Client: What surface does my antibody cover on elongation factor Tu from Actinomycetes?

The target: MGFFRKSEARDAPASKPGTPFTFRVDDMFTITGRGRVFTGVVESGEVVIGTSAALVLDDRVLPGRVARIEARRRKSQTLRSGETGGVFLDGITTEDLPLRHSDGDMRVDVTALKGALIRSSD

My starting Fv: VH: EVKLVESGGGLVQPGGSRKLSCAASGFAFDDYYMAWVRQAPGKGPEWVAFIPDDDDDIYYADTVTGRFTISRENAKNTLYLEMSSLRSEDTAMYYCARTMLEGWYSGVLDYWGQGTSVTVSS VL: DVVMTQTPLSLPVSLGDQASISCRSSQSLVNSDGNTDLHWYLQKPGQSPKLLIYKASNRFSGVPDRFSGSGSGTDFTLKISRVEAEDLGVYFCSQSVELPITFGGGTKLEIK

Consultant: Mostly strands and loops, with a hydrophobic patch around Phe29, Ile31 and Val37 and a basic stretch from Arg73 to Lys75. Numbering is sequential along each chain; antibody residues are marked heavy or light, and the rest are the target's. All structures and binding effects here are computed, with none tested experimentally.

Client: Does binding get better or worse with heavy Trp104→Phe plus light Asn31→Asp?

Consultant: Worse, most likely. Heavy Trp104 in CDR-H3 covers the hydrophobic patch, and light Asn31 in CDR-L1 touches Thr30. A smaller ring or the added charge could be responsible, but the variant has no reliable pose to show which.

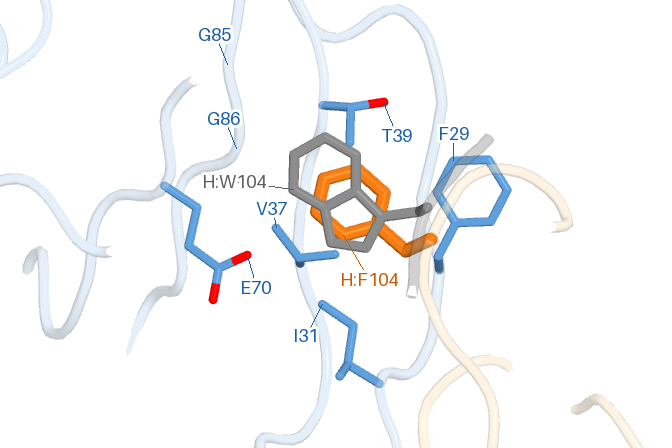
Heavy Trp104→Phe near Phe29, Ile31 and Val37, with the old side chain gray, the new one orange and target residues blue. These views use one predicted model apiece and draw its polar contacts as dashes; the description keeps to bonds found in a majority of the models.

Client: How does heavy Trp104→Tyr stack up against the starting design?

Consultant: Ahead, by prediction, so it becomes the reference, the design we build on. Tyrosine keeps the hydrophobic patch covered, reaches Arg73 and hydrogen-bonds to Glu70, which tryptophan merely touches. A ring with a polar tip seems to suit this mixed surface.

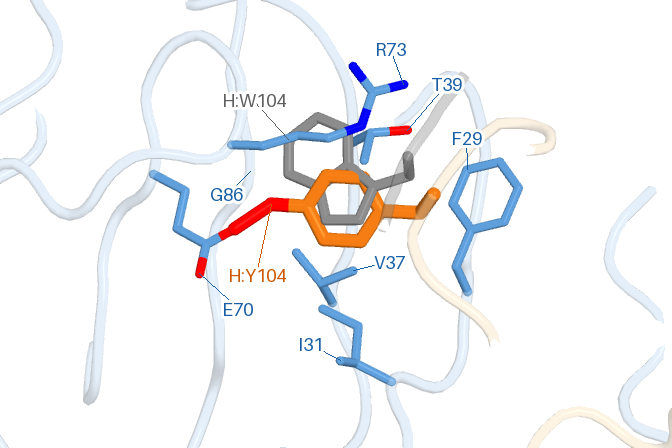
Heavy Trp104→Tyr among Phe29, Ile31, Glu70 and Arg73.

Client: Does heavy Pro52→Thr with heavy Asp54→Leu reduce affinity?

Consultant: Yes, predicted affinity falls, and no dependable pose emerges. In the reference, heavy Pro52 only grazes Arg34 and heavy Asp54 has no lasting contact, so lost contacts explain little. CDR-H2 may change shape or miss its negative charge.

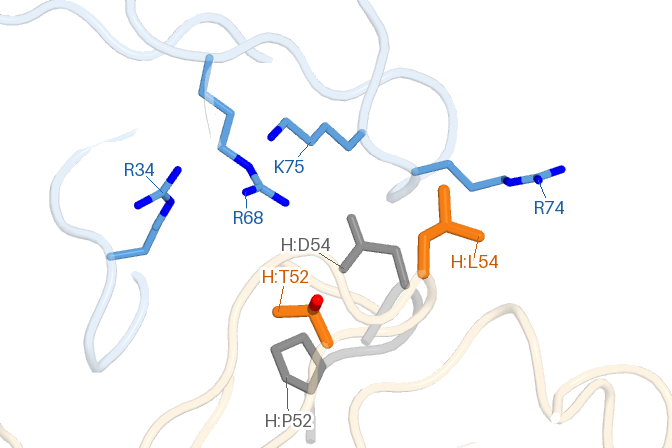
Heavy Pro52→Thr and Asp54→Leu near Arg34, Arg68 and Lys75.

Client: Before I order heavy Tyr104→Asp with light Gly34→Tyr, does it hurt binding?

Consultant: Yes, binding is expected to suffer, and the pose is uncertain. Aspartate would put a negative charge near Glu70 and uncover the hydrophobic patch. Light Gly34 hydrogen-bonds to Arg107 through its backbone, which a bulky ring might disturb.

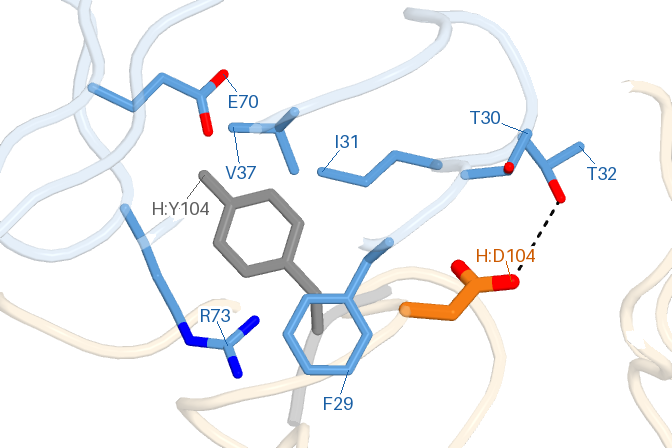
Heavy Tyr104→Asp near Phe29, Ile31 and Glu70.

Client: Better or worse with heavy Asp56→Gly and heavy Tyr104→Ser?

Consultant: Much worse, most likely, with no trustworthy pose. Glycine cannot keep heavy Asp56's salt bridges to Arg68 and Lys75, and serine is probably too small for the patch. The two costs can't be separated.

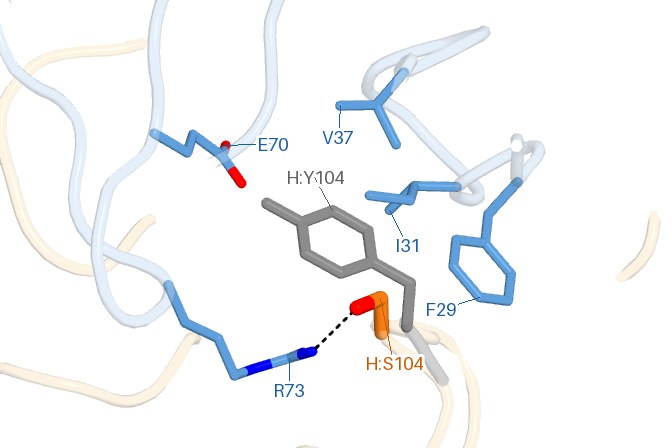
Heavy Tyr104→Ser near Phe29, Ile31 and Val37.

Client: How does heavy Asp30→Lys with heavy Asp56→Tyr compare with the reference?

Consultant: It is predicted to fall behind, without a settled pose. Heavy Asp30 in CDR-H1 pairs with Arg74, which lysine would probably repel, while tyrosine removes the charge facing Arg68 and Lys75.

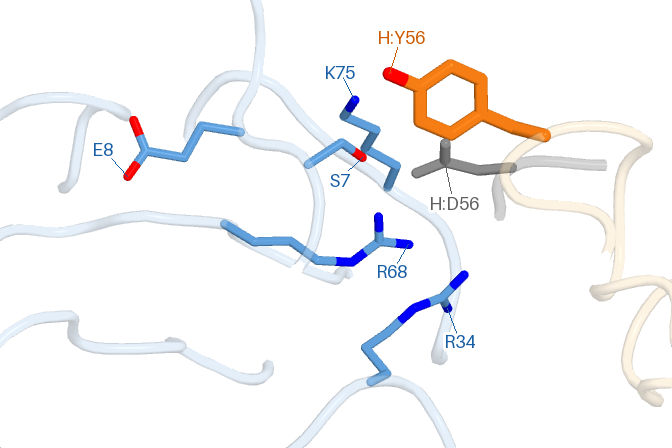
Heavy Asp56→Tyr, laid onto the reference's pose, near Arg34, Arg68 and Lys75.

Client: Does light Ser32→Glu with light Glu98→Gln lower affinity?

Consultant: No, predicted affinity rises, making this the reference. Light Ser32 hydrogen-bonds to Thr30; the longer glutamate instead forms a salt bridge with Arg36, hydrogen-bonds to Thr94, lies against Met28 and pairs backbones with Val108. Light 98 in CDR-L3 just brushes Thr32 either way. Glutamate looks the likelier contributor, though the swaps come together.

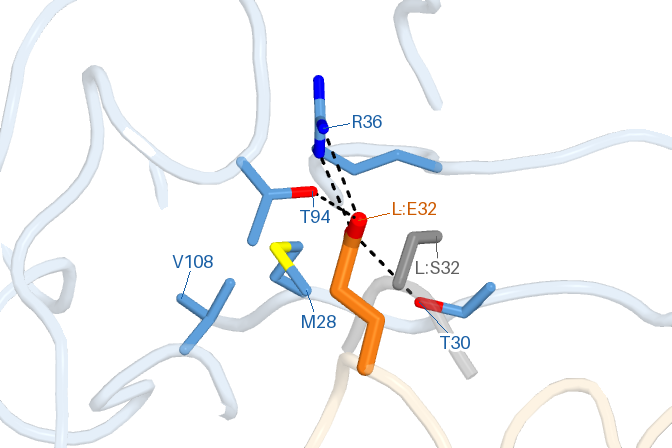
Light Ser32→Glu among Met28, Arg36, Thr94 and Val108.

Client: Would ordering heavy Tyr33→Gln with light Asp33→Asn cost me binding?

Consultant: Yes, according to the model. Heavy Tyr33 hydrogen-bonds to Arg34 and the Arg73 backbone, whereas glutamine hardly reaches Arg34. Light Asn33 hydrogen-bonds to Thr30 and the Met28 backbone but loses the aspartate's packing against Phe29. Heavy Asp56 also loses salt bridges, so the cause may be spread out.

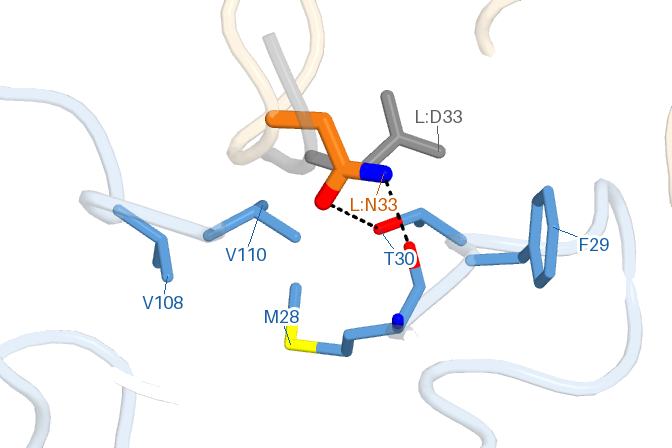
Light Asp33→Asn beside Met28, Phe29 and Thr30.

Client: Is binding better or worse with light Glu32→Leu?

Consultant: Far worse, most likely. Leucine only skims Thr94 and Val108, and the Arg36 salt bridge and the hydrogen bonds vanish. This lone swap suggests the site needs glutamate's polar, charged end; hydrophobic bulk doesn't substitute.

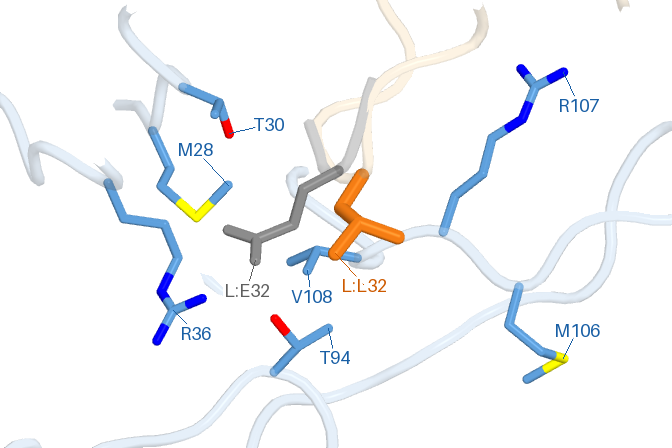
Light Glu32→Leu near Arg36, Thr94 and Val108.

Client: Where does light Val97→Trp stand against the reference?

Consultant: Far behind in predicted binding. Valine in CDR-L3 scarcely meets Thr32. Tryptophan rests against Thr30, but light Glu32 loses its hold on Val108, suggesting the large ring displaces neighboring CDR-L1.

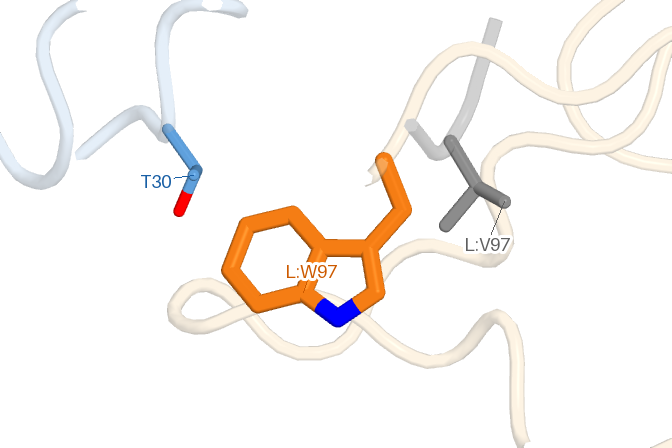
Light Val97→Trp beside Thr30.

Client: Does heavy Leu101→Thr with light Asn31→Phe reduce affinity?

Consultant: Yes, sharply, in the prediction. Threonine keeps leucine's contact with Arg73 and adds hydrogen bonds, while phenylalanine extends asparagine's contact from Thr30 to Thr32. Heavy Asp56 trades Arg34 for Lys75, but the contacts don't explain so large a drop.

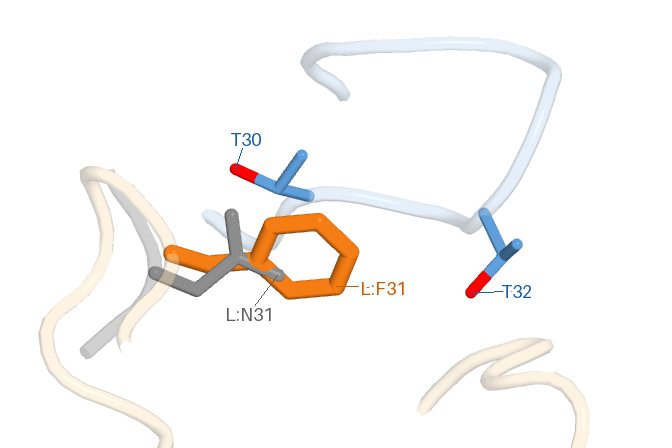
Light Asn31→Phe beside Thr30 and Thr32.

Client: Before heavy Tyr104→Met goes on my order sheet, does it hurt?

Consultant: Yes, modelled binding weakens. Methionine makes only glancing contact with Thr39, giving up the hydrophobic patch, Arg73 and the Glu70 hydrogen bond. A flexible hydrophobic chain apparently cannot replace the ring and its hydroxyl.

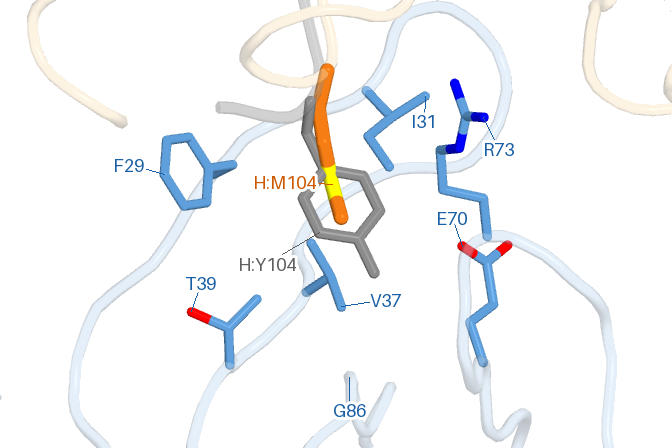
Heavy Tyr104→Met near Phe29, Ile31, Thr39 and Glu70.

Client: Better or worse with heavy Asp53→Val and light Ser96→Asn?

Consultant: Better, most likely, and it becomes the reference. Light Asn96 keeps serine's backbone hydrogen bond to Thr32 and adds another through its amide. Heavy 53 stays marginal near Arg74, while heavy Asp54 gains a salt bridge to Arg68 and heavy Tyr33 meets Ile31. Either swap could be responsible.

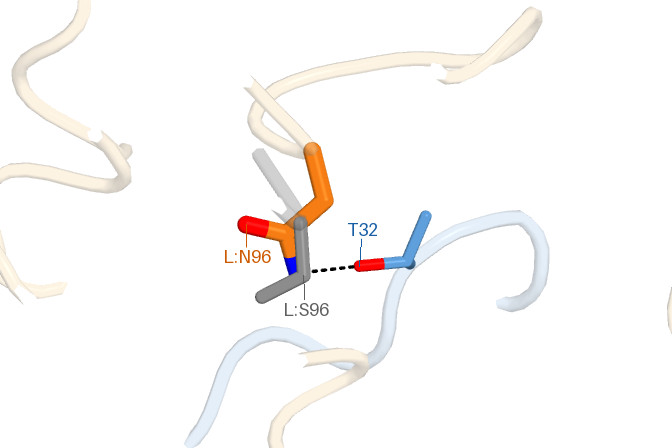
Light Ser96→Asn beside Thr32.

Client: How does heavy Asp30→Thr measure up?

Consultant: Roughly level by prediction, so the reference keeps aspartate. Threonine retains the backbone hydrogen bond to Arg74 and replaces the salt bridge with a hydrogen bond, which apparently serves about as well.

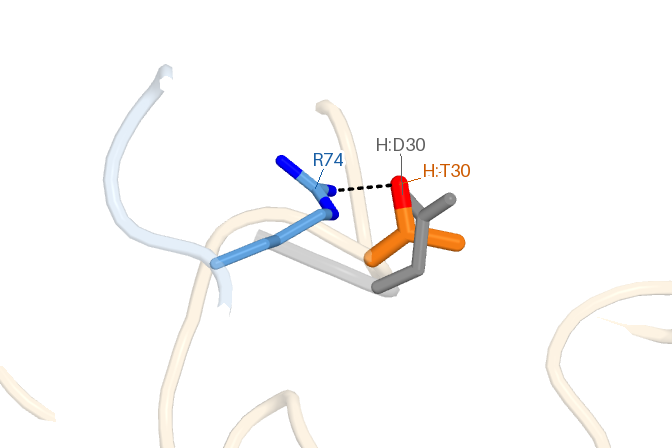
Heavy Asp30→Thr beside Arg74.

Client: Does heavy Tyr105→Ala with heavy Ser106→Gln lower affinity?

Consultant: Yes, it is expected to. Heavy Tyr105 lies against Ile31 and Arg73 and hydrogen-bonds to the Arg73 backbone; alanine holds neither. Glutamine bonds to the backbone of Thr32, which serine only grazes, but that seemingly cannot compensate.

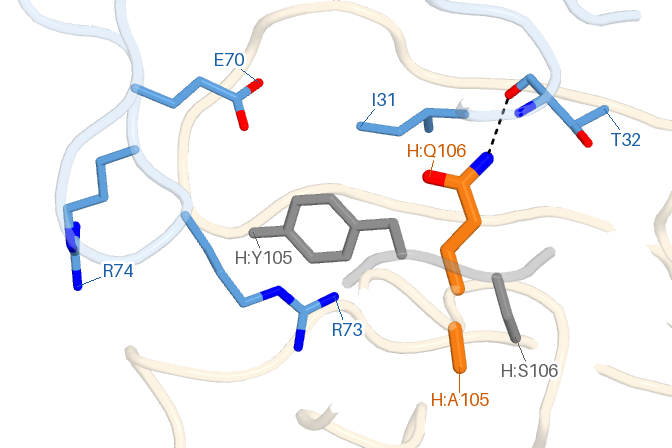
Heavy Tyr105→Ala and Ser106→Gln near Ile31, Thr32 and Arg73.

Client: Which design comes out best overall?

Consultant: The one carrying heavy Asp53→Val and Trp104→Tyr with light Ser32→Glu, Ser96→Asn and Glu98→Gln. It is predicted to bind far better than the start, with a confidently modelled interface.

Its sequence: VH: EVKLVESGGGLVQPGGSRKLSCAASGFAFDDYYMAWVRQAPGKGPEWVAFIPVDDDDIYYADTVTGRFTISRENAKNTLYLEMSSLRSEDTAMYYCARTMLEGYYSGVLDYWGQGTSVTVSS VL: DVVMTQTPLSLPVSLGDQASISCRSSQSLVNEDGNTDLHWYLQKPGQSPKLLIYKASNRFSGVPDRFSGSGSGTDFTLKISRVEAEDLGVYFCSQNVQLPITFGGGTKLEIK

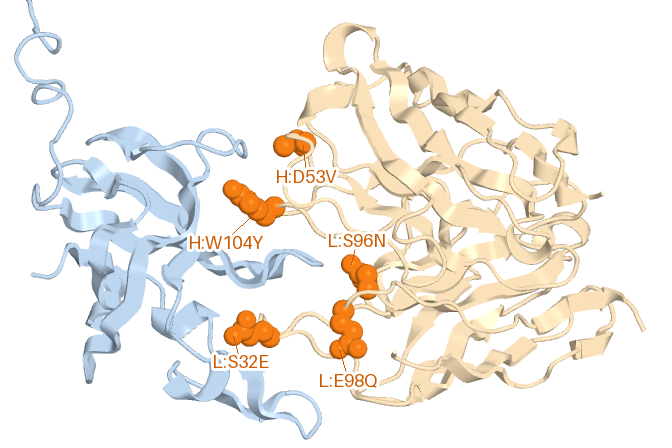
The final complex, target pale blue and binder pale orange, with side chains that differ from the start as orange spheres.

Client: So what does this target want from a binder?

Consultant: Single swaps give the clearest evidence: the predictions favor tyrosine at heavy 104, covering the hydrophobic patch while bonding to Glu70, and glutamate at light 32, reaching Arg36 and Thr94. Heavy 30 accepts aspartate or threonine against Arg74.

Paired swaps, less conclusively, favor aspartates at heavy 54 and 56 facing Arg68 and Lys75, tyrosines at heavy 33 and 105 by Ile31, and asparagine at light 96 for Thr32.

Avoid dropping the ring at heavy 104, leucine at light 32, tryptophan at light 97 and, more tentatively, positive charge facing Arg74. Added contacts alone are a poor guide, especially when neighboring ones are lost.